Researcher: The site on this N-acetyltransferase from Lentzea mixes exposed hydrophobic side chains with charges of both signs, spread over strands, loops and a helix. An antibody Fv has to cover the oily patches without burying a charge unpaired.

The target sequence: MGFMRITNNEAESRYEAHEDDELVGFLDYRRVGESVLLVHTESLREGRGIGSKLAEFALHDLENDKVTVTCPFVKRYLEKHPDPRVTVR

The starting Fv: VH: QVQLVQSGAEVKKPGSSVKVSCKASGGRIRLLVISWVRQAPGQGLEWMGWIYRLLDNLNYAQKFQGRVIITADESSNTAYMELNSLKSEDTAVYYCAKAGYFSSSRGGGDWELVMDIWGQGTMVTVSS VL: DIVLTQTPLSLPVSLGDQASISCRSSQSLLNSYGDNSLHWYLQKPGQSPKLLIYKASNRYSGVPDRFSGSGSGTDFTLKISRVEAEDLGVYFCSQFNDNYTWTFGAGTKLELK

This is the structural model for those sequences.
């Protein structure tokens, strides 16, 4: 019934997950110079894998950028899904 | 730089099934919205369905509900469209297409999918 | 179901002519973000469709500026300022809706007189 979508909300500097018209999670980032910092993940619906989908989408969308991860959630995601091109701090 | 390469032409008997493949390069199929469109000879375009494996989205046109099965296999980086119970009117060129996300001019929240990269097409002939 | 009605179905032209193709939607295509979910494709003989215009008026990458799209709501127009031989083929309008489905217009064949 409901379809999930993930978009890059550049005005708010975050990736957003919606189910139909309802925001169900987001991944905040910050652009600093030529780098993108992934700083905070929030899932508004538990047990749906929203945070992991946000991380996977964002890391793909940013594949040609320098990415630094400070977000605890994305750090845990990377332990399970290594991505050698990102810097973890 | 995504490219979509489809399987070759097929000739089928009425009542049988066809499974057309769509192999992606320059991108992972799991992360692509793949849509299927057909075109009967001399006719217009008819949308069949789409799949997005990352988000577990799958949608079929009402006309094809119950006859079409759309899947995507990450290990082969290939999407598939299977059409069952073929009839002569199913004779057509079948296209896969990648739909891209094009953001709103206002920013954020808008999810507009536009088919921007198309495969070369697969002719399926159903002859009785 | 959103129905797209294209006119004319056939448009004979001479090279260098200006051409205009209409697409009318049975429902408004203007979304809450202020964008019209109406897109234009060209299918040249023997080829796959190619995206020309997305969201009513935005040219896709590599599309010449002689192509322009306009309109809002239910009435949309594709214009070609000076038709070239490579522009011949069938033009389709298309929409993507809130039920996450596509529909297409029946097509307009741009052909030489």
């Amino acid at each position: 019934m409901g379809f999930m979508r993930i978009t890059n909300n550049e005005a708010e500097s975050r990736y957003e997950a919606h189910e139909d018209d309802e925001l169900v999670g987001f991944l905040d980032y910050r652009r600093v110079g030529e780098s993108v910092l992934l700083v905070h993940t929030e899932s508004l619906r538990e047990g749906r894998g929203i945070g992991s989908k946000l991380a996977e989408f964002a890391l793909h969308d940013l594949e040609n950028d320098k990415v630094t991860v400070t977000c605890p959630f994305v750090k845990r995601y990377l332990e399970k899904h290594p991505d050698p091109r990102v810097t973890v701090r | 730089q995504v490219q979509l390469v489809q399987s070759g032409a097929e000739v089928k008997k009425p009542g049988s099934s066809v499974k057309v493949s769509c192999k992606a390069s320059g991108g992972r199929i799991r992360l692509l919205v793949i849509s299927w469109v057909r075109q009967a000879p001399g006719q217009g375009l008819e949308w069949m369905g789409w799949i997005y494996r990352l988000l577990d989205n799958l949608n079929y046109a009402q006309k094809f509900q119950g006859r079409v099965i759309i899947t995507a296999d990450e290990s082969s980086n290939t999407a598939y469209m299977e059409l069952n119970s073929l009839k002569s009117e199913d004779t057509a060129v079948y296209y896969c297409a990648k739909a891209g996300y094009f953001s709103s001019s206002r920013g954020g929240g808008d999810w507009e999918l536009v088919m921007d990269i198309w495969g070369q097409g697969t002719m399926v002939t159903v002859s009785s | 179901d959103i129905v797209l009605t294209q006119t004319p179905l056939s448009l004979p032209v001479s090279l260098g002519d200006q051409a205009s193709i209409s697409c009318r939607s049975s429902q408004s295509l203007l979304n809450s973000y202020g964008d019209n979910s109406l897109h234009w494709y060209l299918q040249k003989p023997g080829q796959s469709p190619k995206l020309l215009i997305y969201k009513a008026s935005n040219r896709y990458s590599g599309v010449p500026d002689r192509f322009s799209g306009s309109g809002s709501g239910t009435d949309f127009t594709l214009k070609i300022s000076r038709v070239e031989a490579e522009d011949l083929g069938v033009y389709f309008c298309s929409q993507f809706n809130d039920n996450y489905t596509w529909t297409f217009g029946a097509g307009t064949k741009l052909e030489l007189k």

Modeller: Nothing here is measured in a lab; every structure and outcome is a computed prediction. Numbering is sequential along each chain, not an antibody scheme.

At the start, heavy-chain CDR-H1 and part of CDR-H2 meet the target helix carrying K53, E56, F57 and H60. CDR-H2 and light-chain Y100 contact target F3, while CDR-H3 lies by target R5 and T7. This design is the first baseline.

Researcher: The first trial makes heavy-chain L54->R in CDR-H2 and G108->N in CDR-H3. Is it a predicted downgrade?

Modeller: Yes, a large one, so the baseline stays. L54 packs against target E56 and F57, with a backbone hydrogen bond to K53, while G108 only grazes target N9. The variant has no reliable pose. Arginine may be unwelcome beside K53 and F57, but either replacement could be responsible.

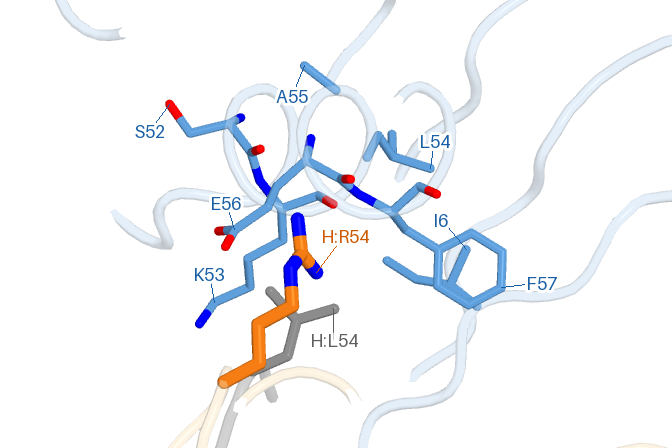
Heavy-chain L54->R laid onto the earlier pose near target K53, E56 and F57, with the old side chain gray, the new one orange and target residues blue. These views use one predicted model apiece and draw its polar contacts as dashes; the text follows the consensus of the predictions, so the two can differ.

Researcher: Claim: heavy-chain S103->G, in CDR-H3, gives a better predicted binder. Agree or disagree?

Modeller: Agree, and it becomes the baseline. Neither residue holds a steady contact, but heavy-chain S105 now rests against target E10. Glycine may let the loop bend more favorably, an inference the contacts alone cannot establish.

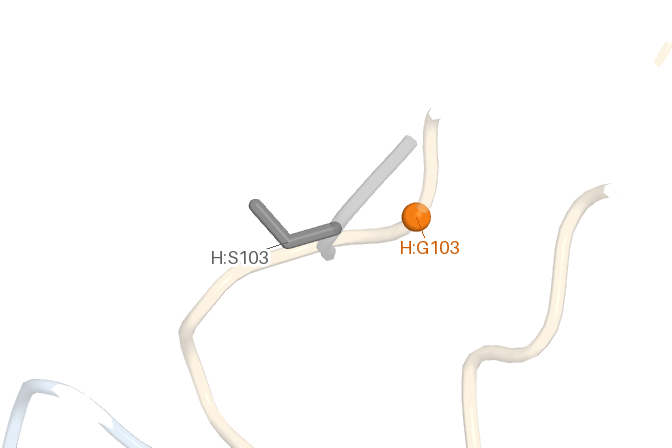
Heavy-chain S103->G, with no target residue near enough to draw.

Researcher: Summarise the predicted consequence of heavy-chain L31->Y in CDR-H1 with L55->Q in CDR-H2.

Modeller: Greatly reduced binding, and the pair is dropped. L31 lies against target E56 and H60, and L55 against M4, R5, I6 and K53. No dependable pose remains. Both replacements add polar groups where leucine provides nonpolar contact, a plausible cost that cannot be divided between them.

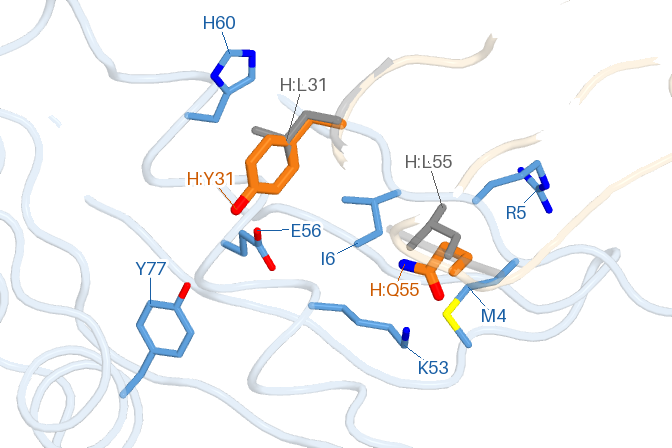
Heavy-chain L31->Y and L55->Q laid onto the earlier pose, by target M4, I6, K53, E56 and H60.

Researcher: True or false: heavy-chain S105->A, in CDR-H3, is predicted to bind less tightly than the baseline.

Modeller: True, so serine stays. Its contact with target E10 disappears, and alanine finds no steady partner. Removing the hydroxyl may alter how the loop sits, though the cause is uncertain.

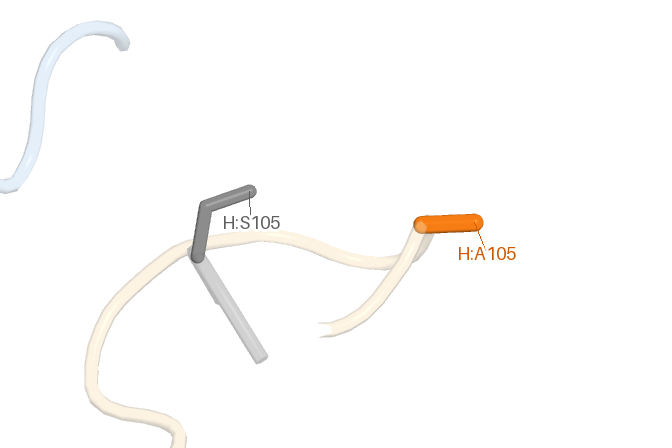
Heavy-chain S105->A, with the old binder laid onto the new pose and no target residue in range.

Researcher: Compare heavy-chain Y101->T, in CDR-H3, with the baseline: which is expected to bind more tightly?

Modeller: Neither; they look equivalent, and the baseline stands. The shorter threonine loses tyrosine's packing on target T7, and heavy-chain S105 leaves target E10. Both contacts seem dispensable here, so losing E10 is probably not the whole explanation for the alanine result.

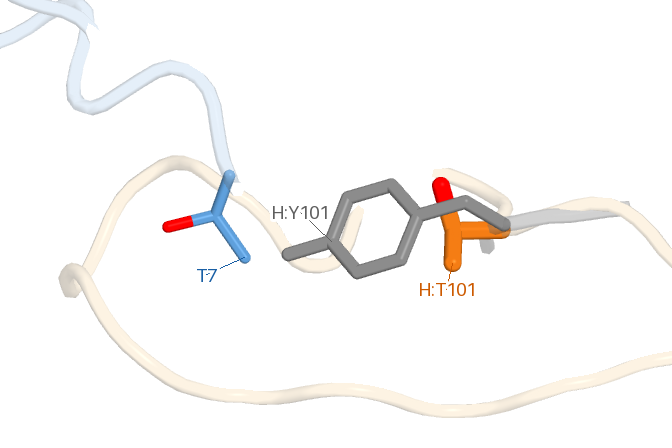
Heavy-chain Y101->T beside target T7.

Researcher: True or false: with heavy-chain G108->E and W111->V, both in CDR-H3, predicted binding no longer matches the baseline's strength.

Modeller: True, it is modelled to bind less well and is set aside. Position 108 goes from brushing target T7, E16 and H18 to brushing N8 and N9. Valine still packs on target R5, as tryptophan does, but heavy-chain G109 loses its backbone hydrogen bond to R5, and Y101 and S105 lose their packing. Either replacement might disturb the loop.

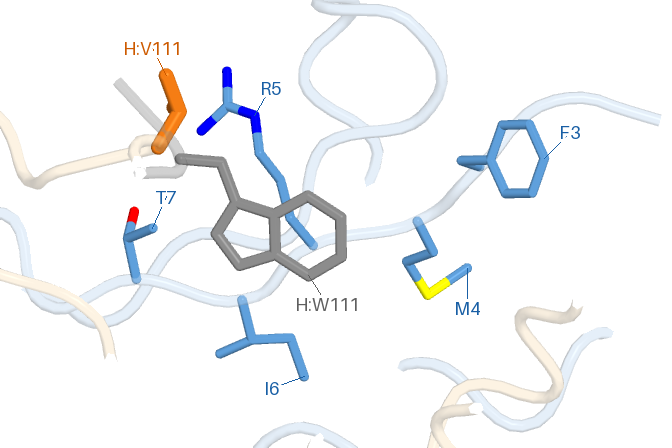
Heavy-chain W111->V near target R5 and T7.

Researcher: Should heavy-chain L55->D alone, in CDR-H2, count as a predicted downgrade?

Modeller: Yes, a severe one, and leucine stays. L55 sits among target M4, R5, I6 and K53, and with aspartate no trustworthy pose emerges. The nearby positive charges look inviting, but leucine probably contacts mostly hydrocarbon, where a short carboxylate would shed water with little return. That would also fit the earlier variant containing glutamine.

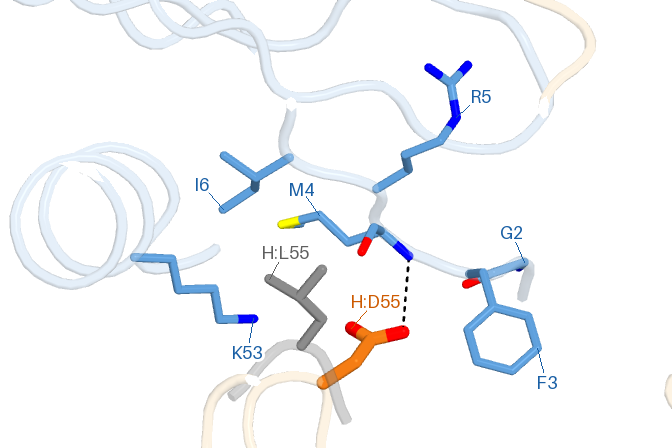
Heavy-chain L55->D near target M4, R5, I6 and K53.

Researcher: Claim: heavy-chain L31->F in CDR-H1 with N57->Q in CDR-H2 improves predicted binding. Agree or disagree?

Modeller: Agree, and both enter the baseline. F31 keeps leucine's contacts with target E56 and H60. Q57 retains asparagine's packing on target F3 and hydrogen bond to the M4 backbone, and also packs against M4. Heavy-chain Y101 gains contact with target R5, and light-chain Y100 hydrogen-bonds to target D20, including its backbone. Heavy-chain R28 loses its salt bridge to target E56, and R30 its packing there. A broader ring and a longer amide may cover more surface, but neither earns separate credit.

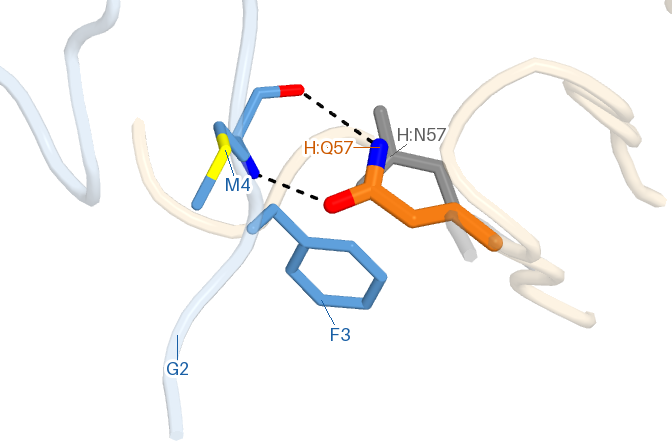
Heavy-chain N57->Q beside target G2, F3 and M4.

Researcher: Summarise the predicted effect of heavy-chain F31->T in CDR-H1 with D110->Y in CDR-H3.

Modeller: Sharply reduced binding; neither is kept. F31 covers target E56 and H60, whereas D110 just skims R5, and the variant has no settled pose. Threonine may be too small for the helix contact, or tyrosine may disrupt the loop.

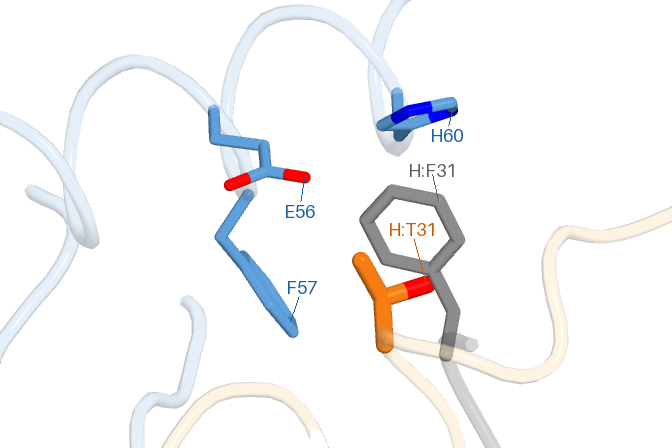
Heavy-chain F31->T near target E56, F57 and H60.

Researcher: True or false: heavy-chain N59->G in CDR-H2 with R106->F in CDR-H3 is modelled to bind less tightly.

Modeller: True, and the baseline holds. Glycine gives up N59's packing on target F3, and phenylalanine loses R106's faint contact with N9 and A11. Heavy-chain L113 now reaches F3, but light-chain Y100 loses its bond to the target D20 backbone. Thinner cover around F3 is one possible cause, which this pairing cannot isolate.

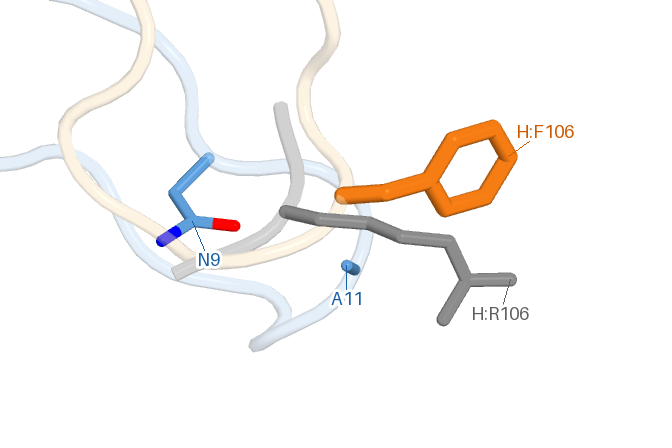
Heavy-chain R106->F near target N9 and A11.

Researcher: Which has the tighter predicted binding, the baseline or heavy-chain R30->Q in CDR-H1 with S105->G in CDR-H3?

Modeller: The baseline, by a wide margin, so it stays. R30 forms a salt bridge with target E56 despite lying near the positive K53; neutral glutamine hardly reaches E56. Position 105 has no steady contact either way. Heavy-chain Q57 gains a bond to the target G2 backbone, but contacts with target F3, T7 and D20 thin out. The lost charge pair is a likely contributor, though glycine could also loosen CDR-H3.

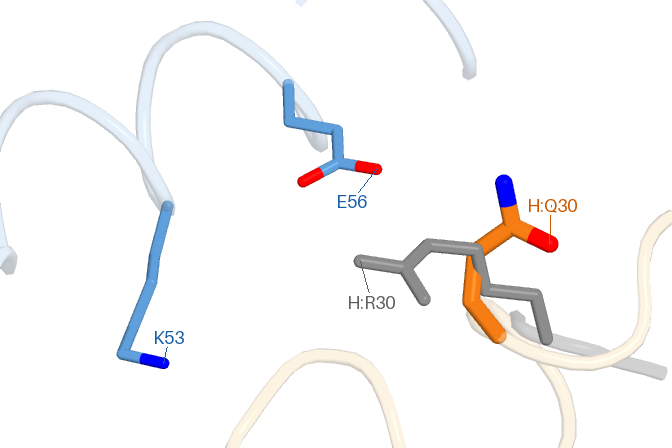
Heavy-chain R30->Q beside target K53 and E56.

Researcher: True or false: with heavy-chain L54->V in CDR-H2 and G108->V in CDR-H3, predicted binding falls below the baseline.

Modeller: True, far below, and both are discarded. V54 still touches target E56 but loses leucine's F57 packing and backbone bond to K53. V108 loses glycine's glancing contact with target N9 and E16, while heavy-chain N59 and Y101 come off target F3 and T7. Leucine's reach may matter, but so may glycine's flexibility, since every replacement at 54 so far comes with one at 108.

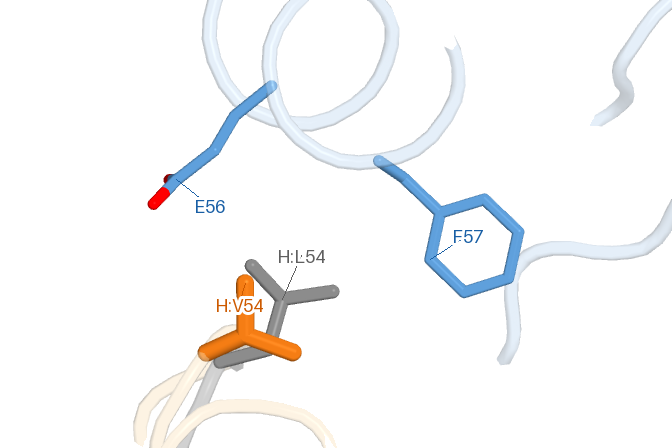
Heavy-chain L54->V beside target E56 and F57.

Researcher: Is heavy-chain S105->P, in CDR-H3, a predicted downgrade?

Modeller: No, essentially a lateral move, and the baseline is unchanged. Neither residue has a steady target contact, and light-chain Y100 loses its bond to the target D20 backbone at no evident cost. The loop apparently accepts proline's rigidity and does not need a hydroxyl here.

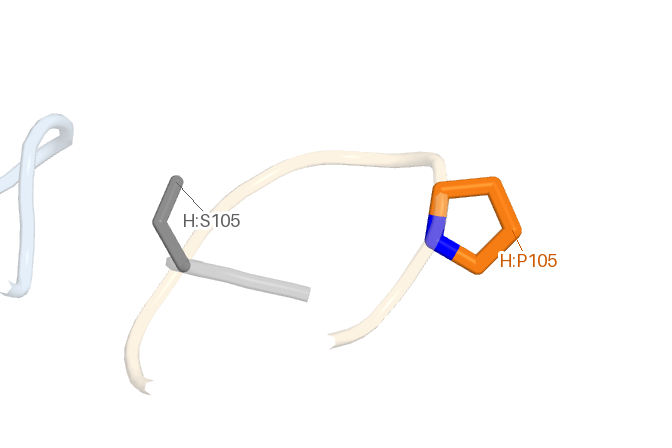
Heavy-chain S105->P, with the old binder laid onto the new pose and no target residue close by.

Researcher: Claim: heavy-chain W111->Y, in CDR-H3, is predicted to bind better. Agree or disagree?

Modeller: Disagree; it is about equal, so tryptophan stays. Both rings pack on target R5, and aromatic faces generally suit arginine. Heavy-chain R28 gains contact with target H60, while light-chain Y100 loses its bond to the target D20 backbone.

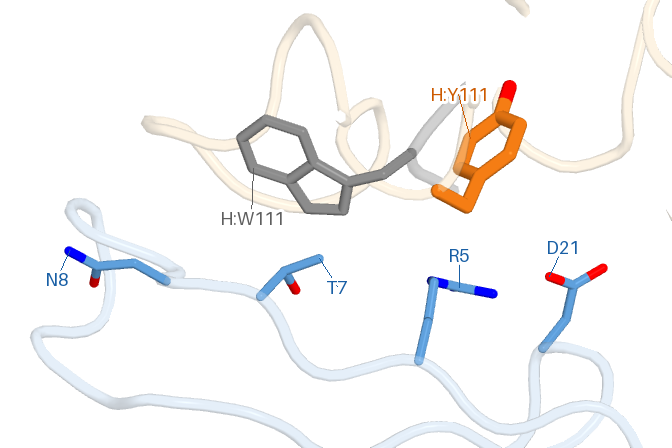
Heavy-chain W111->Y near target R5, T7, N8 and D21.

Researcher: Summarise the predicted consequence of heavy-chain Y101->D with S105->P, both in CDR-H3.

Modeller: Enhanced binding, and the pair joins the baseline. The pose shifts, and D101 trades tyrosine's packing on target R5 and T7 for a salt bridge with R5. Position 105, previously unengaged, makes a backbone hydrogen bond to target T7. The backbones of heavy-chain S104, G107 and D110 also bond to R5, while L55 leaves it and light-chain Y100 loses its bond to the target D20 backbone. Proline alone is neutral, which points to aspartate anchoring the loop on R5, though it may need proline's help.

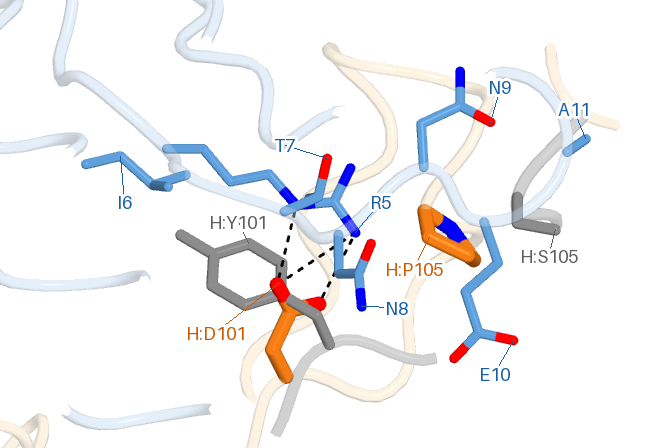
Heavy-chain Y101->D and S105->P along the target stretch from R5 to A11.

Researcher: True or false: heavy-chain F31->E, in CDR-H1, is predicted to bind less tightly.

Modeller: True, much less tightly, so phenylalanine stays. Glutamate still packs on target H60 and adds a hydrogen bond to it, but loses the contact with E56. Heavy-chain L54 loses its backbone bond to target K53, and CDR-H3 reshuffles its backbone bonds. Repulsion from E56 and lost nonpolar cover probably outweigh the new bond.

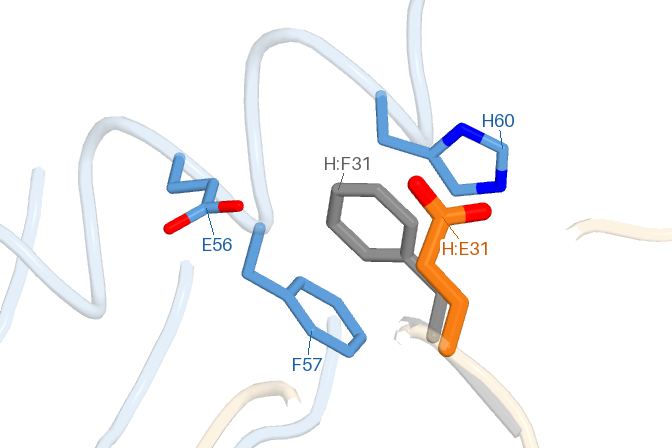
Heavy-chain F31->E beside target E56, F57 and H60.

Researcher: Which design comes out best overall?

Modeller: The one carrying heavy-chain L31->F, N57->Q, Y101->D, S103->G and S105->P. Its modelled interface is confident, and it is predicted to bind far better than the start.

Its sequence: VH: QVQLVQSGAEVKKPGSSVKVSCKASGGRIRFLVISWVRQAPGQGLEWMGWIYRLLDQLNYAQKFQGRVIITADESSNTAYMELNSLKSEDTAVYYCAKAGDFGSPRGGGDWELVMDIWGQGTMVTVSS VL: DIVLTQTPLSLPVSLGDQASISCRSSQSLLNSYGDNSLHWYLQKPGQSPKLLIYKASNRYSGVPDRFSGSGSGTDFTLKISRVEAEDLGVYFCSQFNDNYTWTFGAGTKLELK

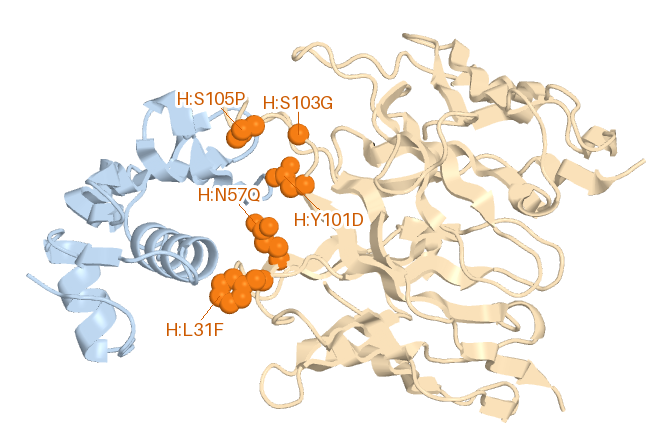
The final complex, with the target pale blue, the binder pale orange and side chains that differ from the start as orange spheres.

Researcher: What does this target want from a binder?

Modeller: At the target helix, the predictions favor a sizeable hydrophobe at heavy-chain 31 against E56 and H60, and leucine at heavy-chain 55 against M4, I6 and K53. They also support keeping heavy-chain L54 on target F57 and R30 paired with target E56, though both are only replaced in combination. Heavy-chain D56 pairs with target K53, and heavy-chain W50, Q57 and N59 join light-chain Y100 around target F3.

At target R5, they favor heavy-chain D101 with P105, an aromatic ring at 111, and a glycine-rich CDR-H3 offering backbone hydrogen bonds. The clearest thing to avoid is an acid at heavy-chain 31 or 55, even with a polar partner nearby. Replacing heavy-chain G108 also looks risky, although it is never changed alone.